The target is a DUF1488 domain-containing protein from an unclassified Vibrio: MNQAILFADIQDWNDELNIVEFYAQNAGTLIECSISKQKLAAISGVREINSSNAVNIFLQYRFDIEEIAEDMIEDEQFNHLDQIQIR

The starting binder is a nanobody, numbered sequentially along its chain: EVQLVESGGGLVQPGGSLRLSCAASDYLFGLTVMGWYRQAPGKGREFVAAIIPSGSTIYADSVKGRFTISRDNSKNTVYLQMNSLRAEDTAVYYCAATLFTRPSGSYWGQGTQVTVSS

Predicted structure:
Amino acid sequence: MNQAILFADIQDWNDELNIVEFYAQNAGTLIECSISKQKLAAISGVREINSSNAVNIFLQYRFDIEEIAEDMIEDEQFNHLDQIQIR
Amino acid sequence: EVQLVESGGGLVQPGGSLRLSCAASDYLFGLTVMGWYRQAPGKGREFVAAIIPSGSTIYADSVKGRFTISRDNSKNTVYLQMNSLRAEDTAVYYCAATLFTRPSGSYWGQGTQVTVSS
């Protein structure tokens, strides 16, 4: 049985919430994940994150961001909606 | 108030097909991750398929290539086309919707029974 956390190749900018949305599957469950504009800026060193560049910046740091999400999933750091929010 | 209504379940022979429908309220449609979960007797609820607001789709490995999720915005309806059905697909199928913006959690339908039996 595969216990790996698998990330979908889908990243969407949410302009209302200023987050990049992404998705993981683990143990028969779809997990909704997000990273805030502020945290993405901190990781990347880019100060001006918006709809035109957010997904591209996410992809440049995809390994690092997904590793953070994996650690949060493993540590059961879900919010009350069973989502992983990297802030 | 948010409502999700499933239909299309029933009894079908192995190898057969069924199409499930989930009608959603207008204000949820297009803003949510919509999907299907299933629960077989004595087991936990498991993810089947999802369609996100952009139209991209995600499938559990157990159903890839056999099931297709789709959306009809004009009818506020999400569909699950289930082909090549097997006995292990027998379950109650639930439609679900979630919003990143909503503090009240996921929205679930009442479920529709799918039985695959000779």
């Amino acid at each position: 049985m595969n216990q790996a956390i698998l990330f979908a190749d889908i990243q969407d900018w949410n302009d209302e919430l200023n987050i990049v949305e992404f998705y993981a599957q683990n143990a028969g469950t779809l997990i909704e994940c997000s990273i805030s504009k502020q945290k993405l800026a901190a990781i990347s060193g880019v100060r001006e994150i918006n709809s035109s560049n957010a997904v591209n910046i996410f992809l440049q740091y995809r390994f690092d961001i997904e590793e953070i999400a994996e650690d949060m999933i493993e540590d059961e750091q879900f919010n009350h909606l069973d989502q992983i929010q990297i802030r | 108030e948010v409502q999700l209504v499933e239909s299309g379940g029933g009894l079908v022979q192995p190898g057969g097909s069924l199409r499930l429908s989930c009608a959603a309220s207008d204000y949820l449609f297009g803003l949510t991750v919509m999907g299907w979960y299933r629960q077989a007797p004595g087991k936990g609820r498991e993810f089947v398929a999802a369609i996100i607001p952009s139209g991209s789709t995600i499938y559990a490995d157990s159903v890839k290539g056999r099931f297709t999720i789709s959306r009809d915005n004009s009818k506020n309806t999400v569909y699950l086309q289930m082909n090549s059905l097997r006995a292990e697909d027998t379950a109650v199928y639930y439609c679900a919707a979630t919003l990143f913006t909503r503090p009240s959690g996921s929205y679930w339908g009442q479920g529709t029974q799918v039985t695959v039996s000779s």

All structures and binding effects described here come from computation, and none has been measured.

## Variant 1: S56I, T101S

The starting nanobody is the initial reference. Its S56, in CDR2, rests against target I10, and its T101, in CDR3, against target L17. With S56I and T101S, predicted affinity falls sharply, and the reference stays. The model cannot place this variant reliably, so there are no new contacts to read. The branched isoleucine may crowd I10, but the two mutations cannot be judged separately.

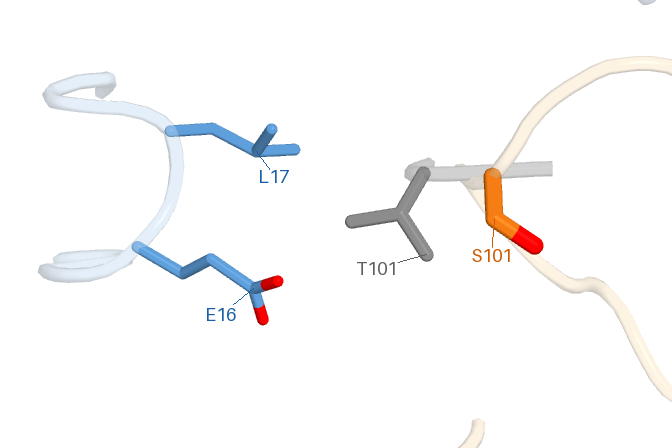
Binder mutation T101S near target E16 and L17, with the old side chain gray, the new one orange and target residues blue. Each close-up shows one of several predicted models, with close polar atoms joined by dashes; the text goes by what most predictions agree on, which may be fewer bonds.

## Variant 2: I52W, L99T

Binder I52, in CDR2, lies against target I10 and Y23, while L99, in CDR3, only grazes target L81 and Q83. The variant carrying I52W and L99T underperforms badly in silico and is dropped. Its binding geometry is uncertain. Tryptophan is hydrophobic like isoleucine, but its double ring may need more room than this patch offers.

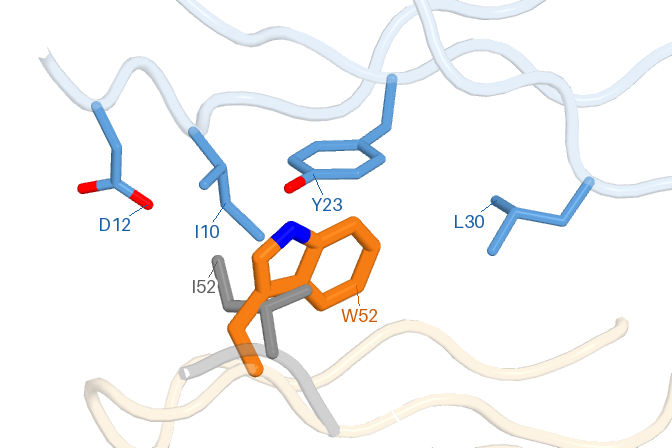
I52W overlaid on the reference pose, with target I10, D12, Y23 and L30.

## Variant 3: S54G, T57I, T98V

In CDR2, S54 and T57 brush target D12 and I10, respectively, and in CDR3, T98 hydrogen-bonds to target E32. Combining S54G, T57I and T98V leaves predicted affinity far lower, so none is kept. No dependable complex emerges. T98V is a plausible culprit, because valine copies threonine's shape but lacks the hydroxyl that donates to the glutamate.

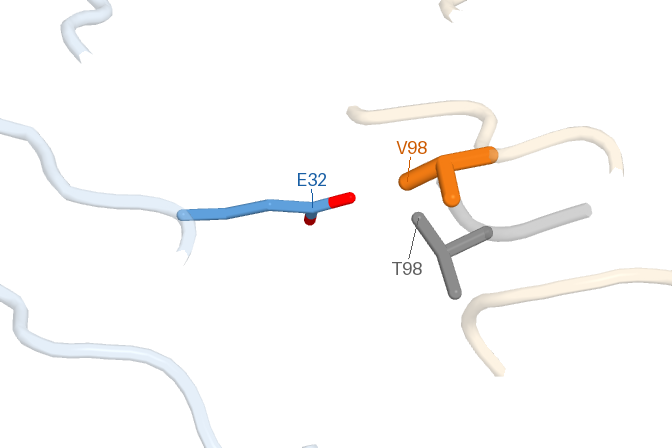
T98V beside target E32.

## Variant 4: V33L, S54K, L99Y

Binder V33, in CDR1, contacts target Y23 and E32. S54 lies at the fringe of target D12, and L99 at the fringe of target L81 and Q83. With V33L, S54K and L99Y, the design comes out ahead in the prediction and becomes the reference.

K54 now lies along D12 and forms a salt bridge with it. L33 retains contact with E32 but not Y23, and Y99 merely skims Q83. Pairing a positive side chain with an acidic one is the likeliest gain, although the three mutations share the result.

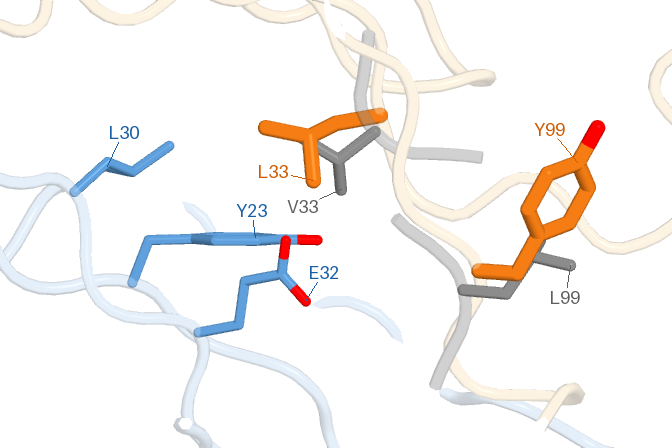
V33L and L99Y with target Y23, L30 and E32.

## Variant 5: L33F, A50V, F100Y, R102V

Binder L33 sits against target E32, and F100, in CDR3, against target E21, E32 and Q83. A50 (CDR2) and R102 (CDR3) make glancing contact with target L30 and L81, respectively. Predicted affinity drops steeply under L33F, A50V, F100Y and R102V, and the reference is unchanged. The docking is too uncertain to interpret. Three of the mutations add bulk, which may prevent the surfaces from meeting closely.

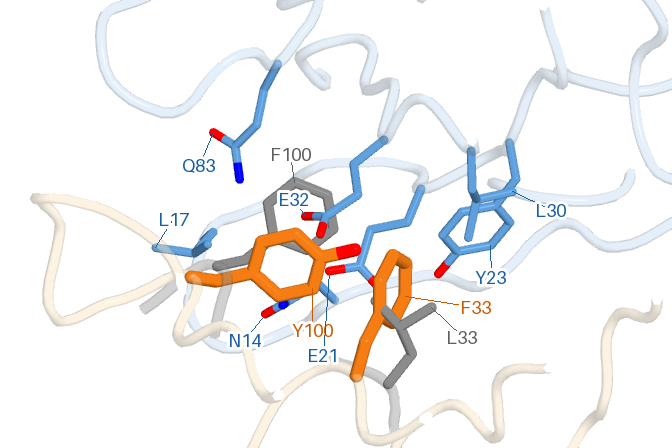
F100Y and L33F with target residues including E21, Y23, L30 and E32.

## Variant 6: K54P, S56N, T98S, G105F

In the reference, K54 pairs with target D12, S56 touches target I10, T98 hydrogen-bonds to target E32, and G105, in CDR3, skims target L81. The set K54P, S56N, T98S and G105F finishes far behind in the prediction and is discarded. The model settles on no trustworthy arrangement. Proline removes the charge facing D12 and restricts the loop backbone, one possible cause among several.

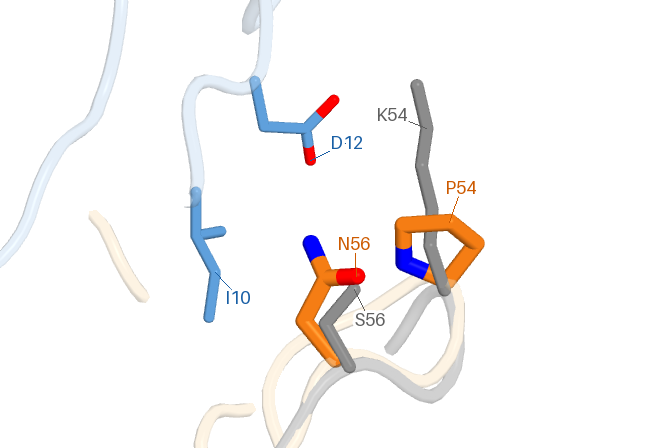
S56N and K54P overlaid on the reference pose, with target I10 and D12.

## Variant 7: K54Y, F100W, P103E

K54Y replaces the salt-bridge partner of target D12, and F100W enlarges the ring against target E21, E32 and Q83. P103E changes a CDR3 residue that lightly touches target H80 and L81. Predicted affinity is much lower, and the reference holds. No reliable structure shows why. Removing a positive charge and adding a negative one probably suits this acidic surface poorly, and tryptophan may be too large.

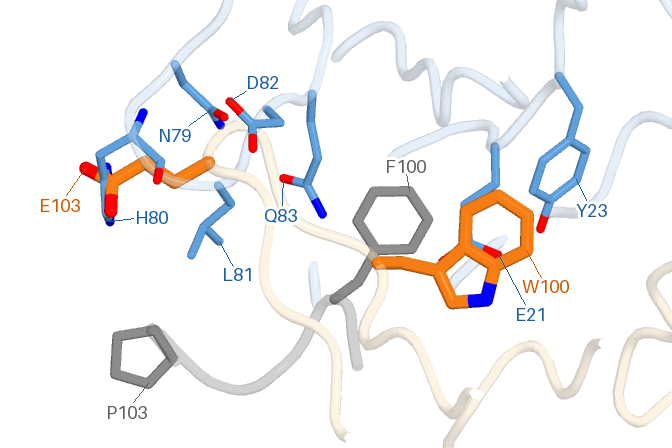
F100W and P103E overlaid on the reference pose, with target E21, Y23 and N79 through Q83.

## Variant 8: T32K, S56T, P103W

Binder T32, in CDR1, grazes target E21, Y23 and E32. S56 contacts target I10, and P103 brushes target H80 and L81. The variant with T32K, S56T and P103W underperforms by a wide margin in silico and is set aside. Its placement is unresolved. Lysine near glutamates looks attractive, but all three replacements are larger, and crowding may outweigh any charge benefit.

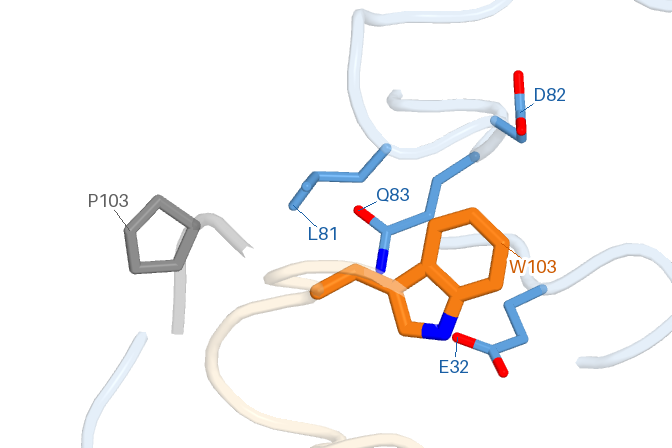
P103W overlaid on the reference pose, with target E32, L81, D82 and Q83.

## Variant 9: P53R, K54S

Binder P53, in CDR2, has no lasting contact with the target, while its neighbor K54 holds the salt bridge to target D12. With P53R and K54S, predicted affinity rises, and this variant takes over as the reference.

R53 forms a salt bridge with target E21, and S54 hydrogen-bonds to D12. The loop keeps its positive charge but now engages both acidic residues, which probably explains the gain.

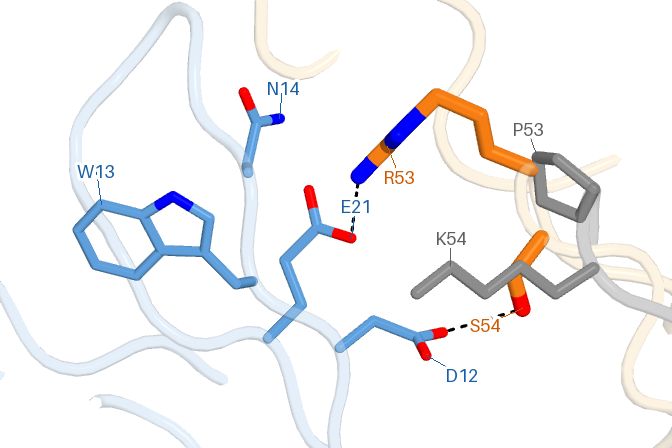
P53R and K54S with target D12, W13, N14 and E21.

## Variant 10: I52Y, F100M, R102L

Here binder I52 leans on target Y23, F100 covers target L17, I19, E21 and E32, and R102 just reaches target L81. I52Y, F100M and R102L together send predicted affinity far down, and none carries forward. The complex cannot be modelled with confidence. As with I52W, an aromatic ring at 52 may not fit, though both were tested alongside other mutations.

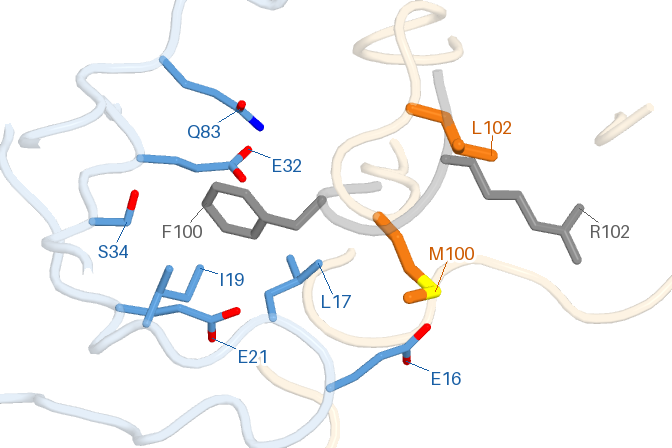
F100M and R102L overlaid on the reference pose, with target residues including L17, I19, E21 and E32.

## Variant 11: I52T, S54K, Y99S

Binder I52 contacts target Y23, S54 hydrogen-bonds to target D12, and Y99 sits loosely by target L81 and Q83. The combination I52T, S54K and Y99S outperforms the reference in silico and replaces it.

T52 touches both I10 and Y23 on the target, consistent with a site that suits compact side chains. K54 lies against D12, this time without a salt bridge, and hydrogen-bonds to the backbone of target W13. S99 gains a backbone hydrogen bond to Q83. Any of these could contribute.

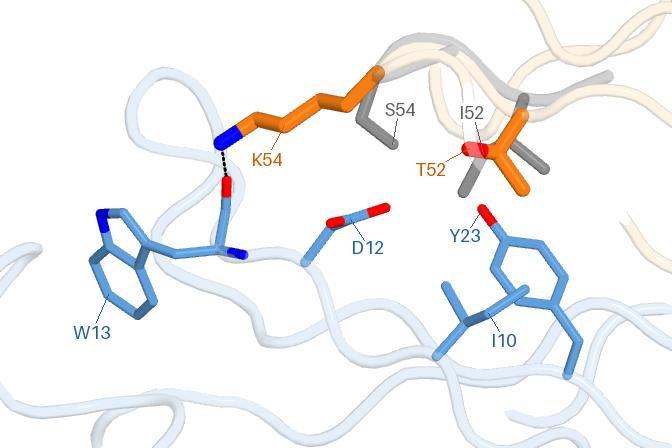
I52T and S54K with target I10, D12, W13 and Y23.

## Variant 12: R53I, T57Y

Binder R53 now hydrogen-bonds to the backbone of target W13 as well as pairing with target E21, whereas T57 only skims target I10. After R53I and T57Y, predicted affinity is lower, so the reference stands.

I53 makes no persistent contact, and Y57 stays marginal. Binder F100 picks up target Y23, evidently too little to compensate. Losing arginine's polar interactions is the most likely cost.

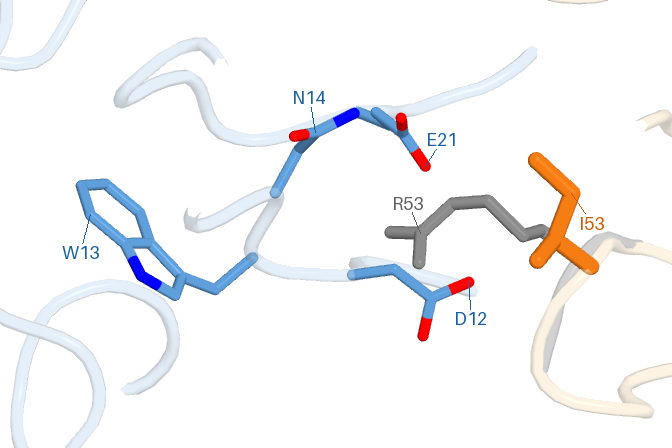
R53I with target D12, W13, N14 and E21.

## Variant 13: F29S, S56G, F100I, T101S

Binder F29, in CDR1, has no regular target partner. S56 touches target I10, T101 touches target L17, and F100 spreads across target I19, E21, E32, C33, S34 and Q83. With F29S, S56G, F100I and T101S, predicted affinity is higher, making this the new reference.

The mutated residues actually touch less: I100 contacts only L17, G56 just grazes I10, and S29 and S101 have no steady partners. Elsewhere, binder T32 gains a hydrogen bond to target E32, and R53 settles against target N14. Smaller side chains may let these neighbors seat better. T101S also appeared in variant 1, so it is tolerated at least in this setting.

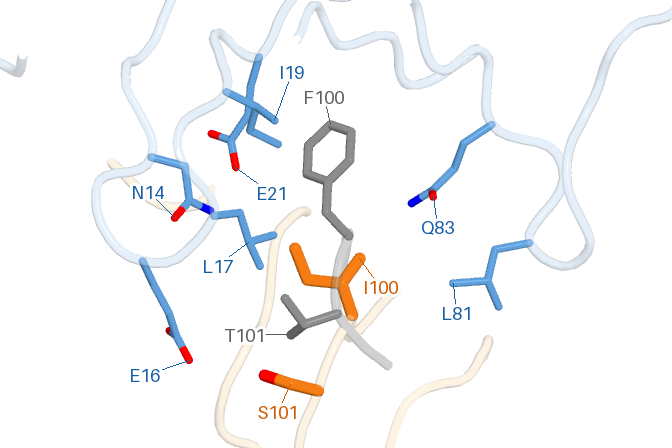
F100I and T101S with target residues including N14, L17, I19 and E21.

## Variant 14: T32S, I100F

T32S trims the binder residue hydrogen-bonded to target E32, and I100F restores the ring in place of the isoleucine touching target L17. The pair comes out behind in the prediction and is not retained.

S32 keeps the hydrogen bond, and F100 spreads over target I19, E21, Y23, E32, C33 and S34. However, binder R53 loses target N14, and T98 no longer nestles against E32. The ring may win its broad contact at its neighbors' expense.

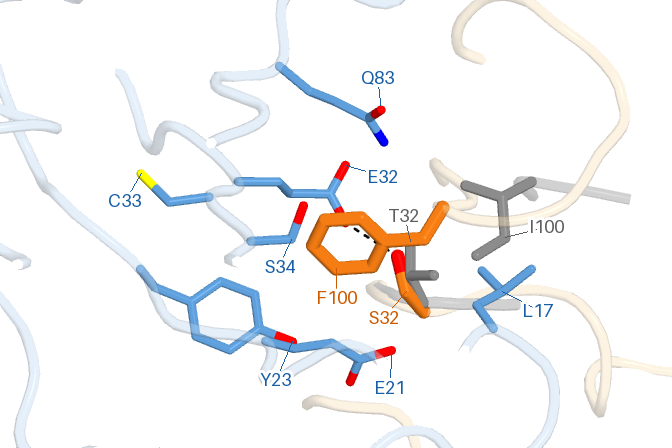
I100F and T32S with target residues including L17, E21, Y23 and E32.

## Variant 15: T98V, S101D, S104Y, G105L

All four positions lie in CDR3. T98 hydrogen-bonds to target E32, S101 has no stable contact, S104 brushes target H80 and L81, and G105 brushes L81. Predicted affinity falls a long way with T98V, S101D, S104Y and G105L, leaving the reference in place.

V98 only grazes target E32 and Q83, and binder T32 also loses its hydrogen bond to E32. D101 sits near the like charge of target E16, while Y104 and L105 remain peripheral. Lost hydrogen bonds and charge repulsion probably both matter.

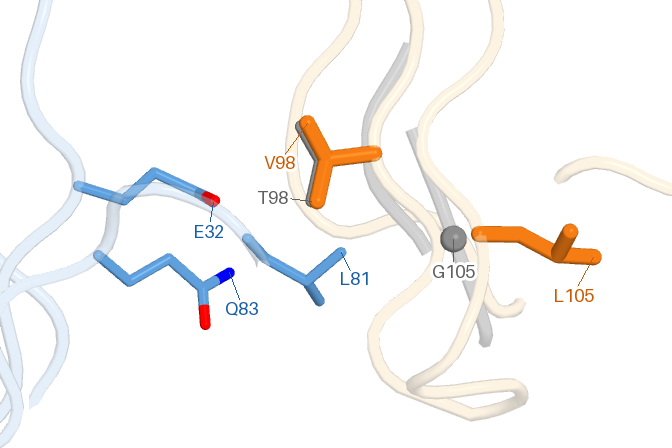
T98V and G105L with target E32, L81 and Q83.

## Variant 16: L33K, I58V, T98N

Binder L33 now lies against target Y23, L30 and E32. I58, in CDR2, fits against target A8, I10, Y23 and L30, and T98 bonds to target E32. The variant with L33K, I58V and T98N heavily underperforms in silico and is dropped. The model finds no convincing way to dock it. Lysine may bring charge into a largely nonpolar patch, valine may underfill that patch, and asparagine may not reproduce threonine's geometry.

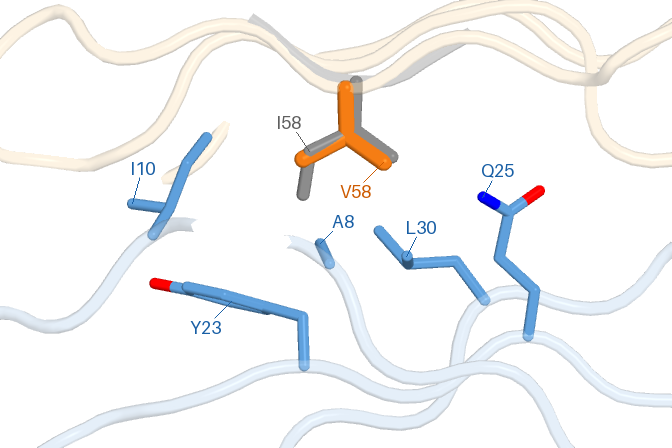
I58V with target A8, I10, Y23, Q25 and L30.

## Variant 17: R53K, K54S, I100F

Binder R53 engages target E21, N14 and the W13 backbone. K54 contacts target D12 and the same backbone, and I100 touches target L17. With R53K, K54S and I100F, predicted affinity falls, and the reference remains.

K53 holds no steady contact despite its charge, suggesting that arginine's reach and forked hydrogen-bonding group matter. S54 hydrogen-bonds to D12. F100 again spreads widely, while binder T32 loses its bond to target E32, so the ring may share the blame.

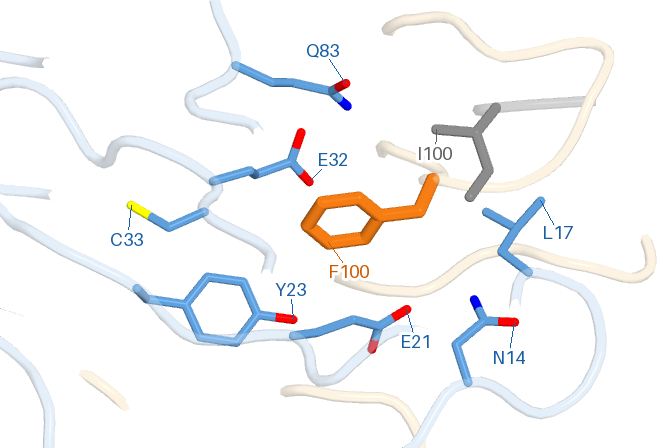
I100F with target residues including N14, L17, E21, Y23 and E32.

## What the predictions favor

The best design overall is variant 13, with a confidently modelled interface and a predicted affinity far above the start: EVQLVESGGGLVQPGGSLRLSCAASDYLSGLTLMGWYRQAPGKGREFVAAITRKGGTIYADSVKGRFTISRDNSKNTVYLQMNSLRAEDTAVYYCAATSISRPSGSYWGQGTQVTVSS

It carries F29S, V33L, I52T, P53R, S54K, S56G, L99S, F100I and T101S.

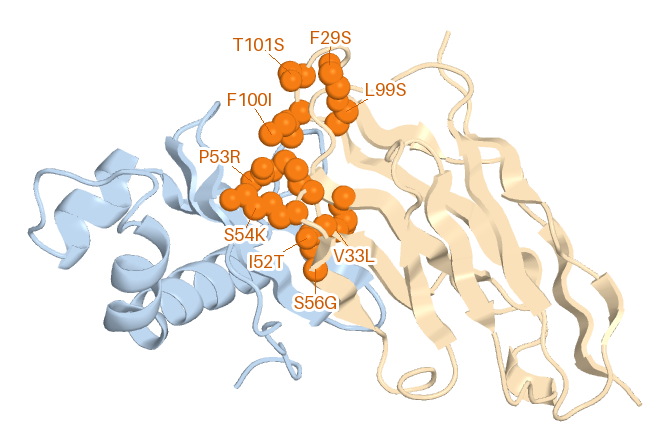
The final complex, with the target pale blue, the binder pale orange and side chains that differ from the start as orange spheres.

The predictions favor hydrophobic side chains over target A8, I10, Y23 and L30, supplied by binder I58 and L33, with a compact T52 alongside. In the framework, F47 covers target Q25, T29 and L30 and makes a backbone hydrogen bond with G28, while Y37 bonds to the L30 backbone. Y59, in CDR2, adds a backbone hydrogen bond to Q25. None of these three was varied.

The target's acidic residues call for well-placed donors: arginine at binder position 53 for E21 and the W13 backbone, lysine or serine at 54 for D12, and threonines at 32 and 98 for E32. At 100, an isoleucine touching target L17 appears preferable to a ring with broader contact.

The results argue against aromatic rings at 52, larger residues at 56, replacing R53 or T98, and adding negative charge to CDR3. Since every variant combines mutations, these preferences remain inferences.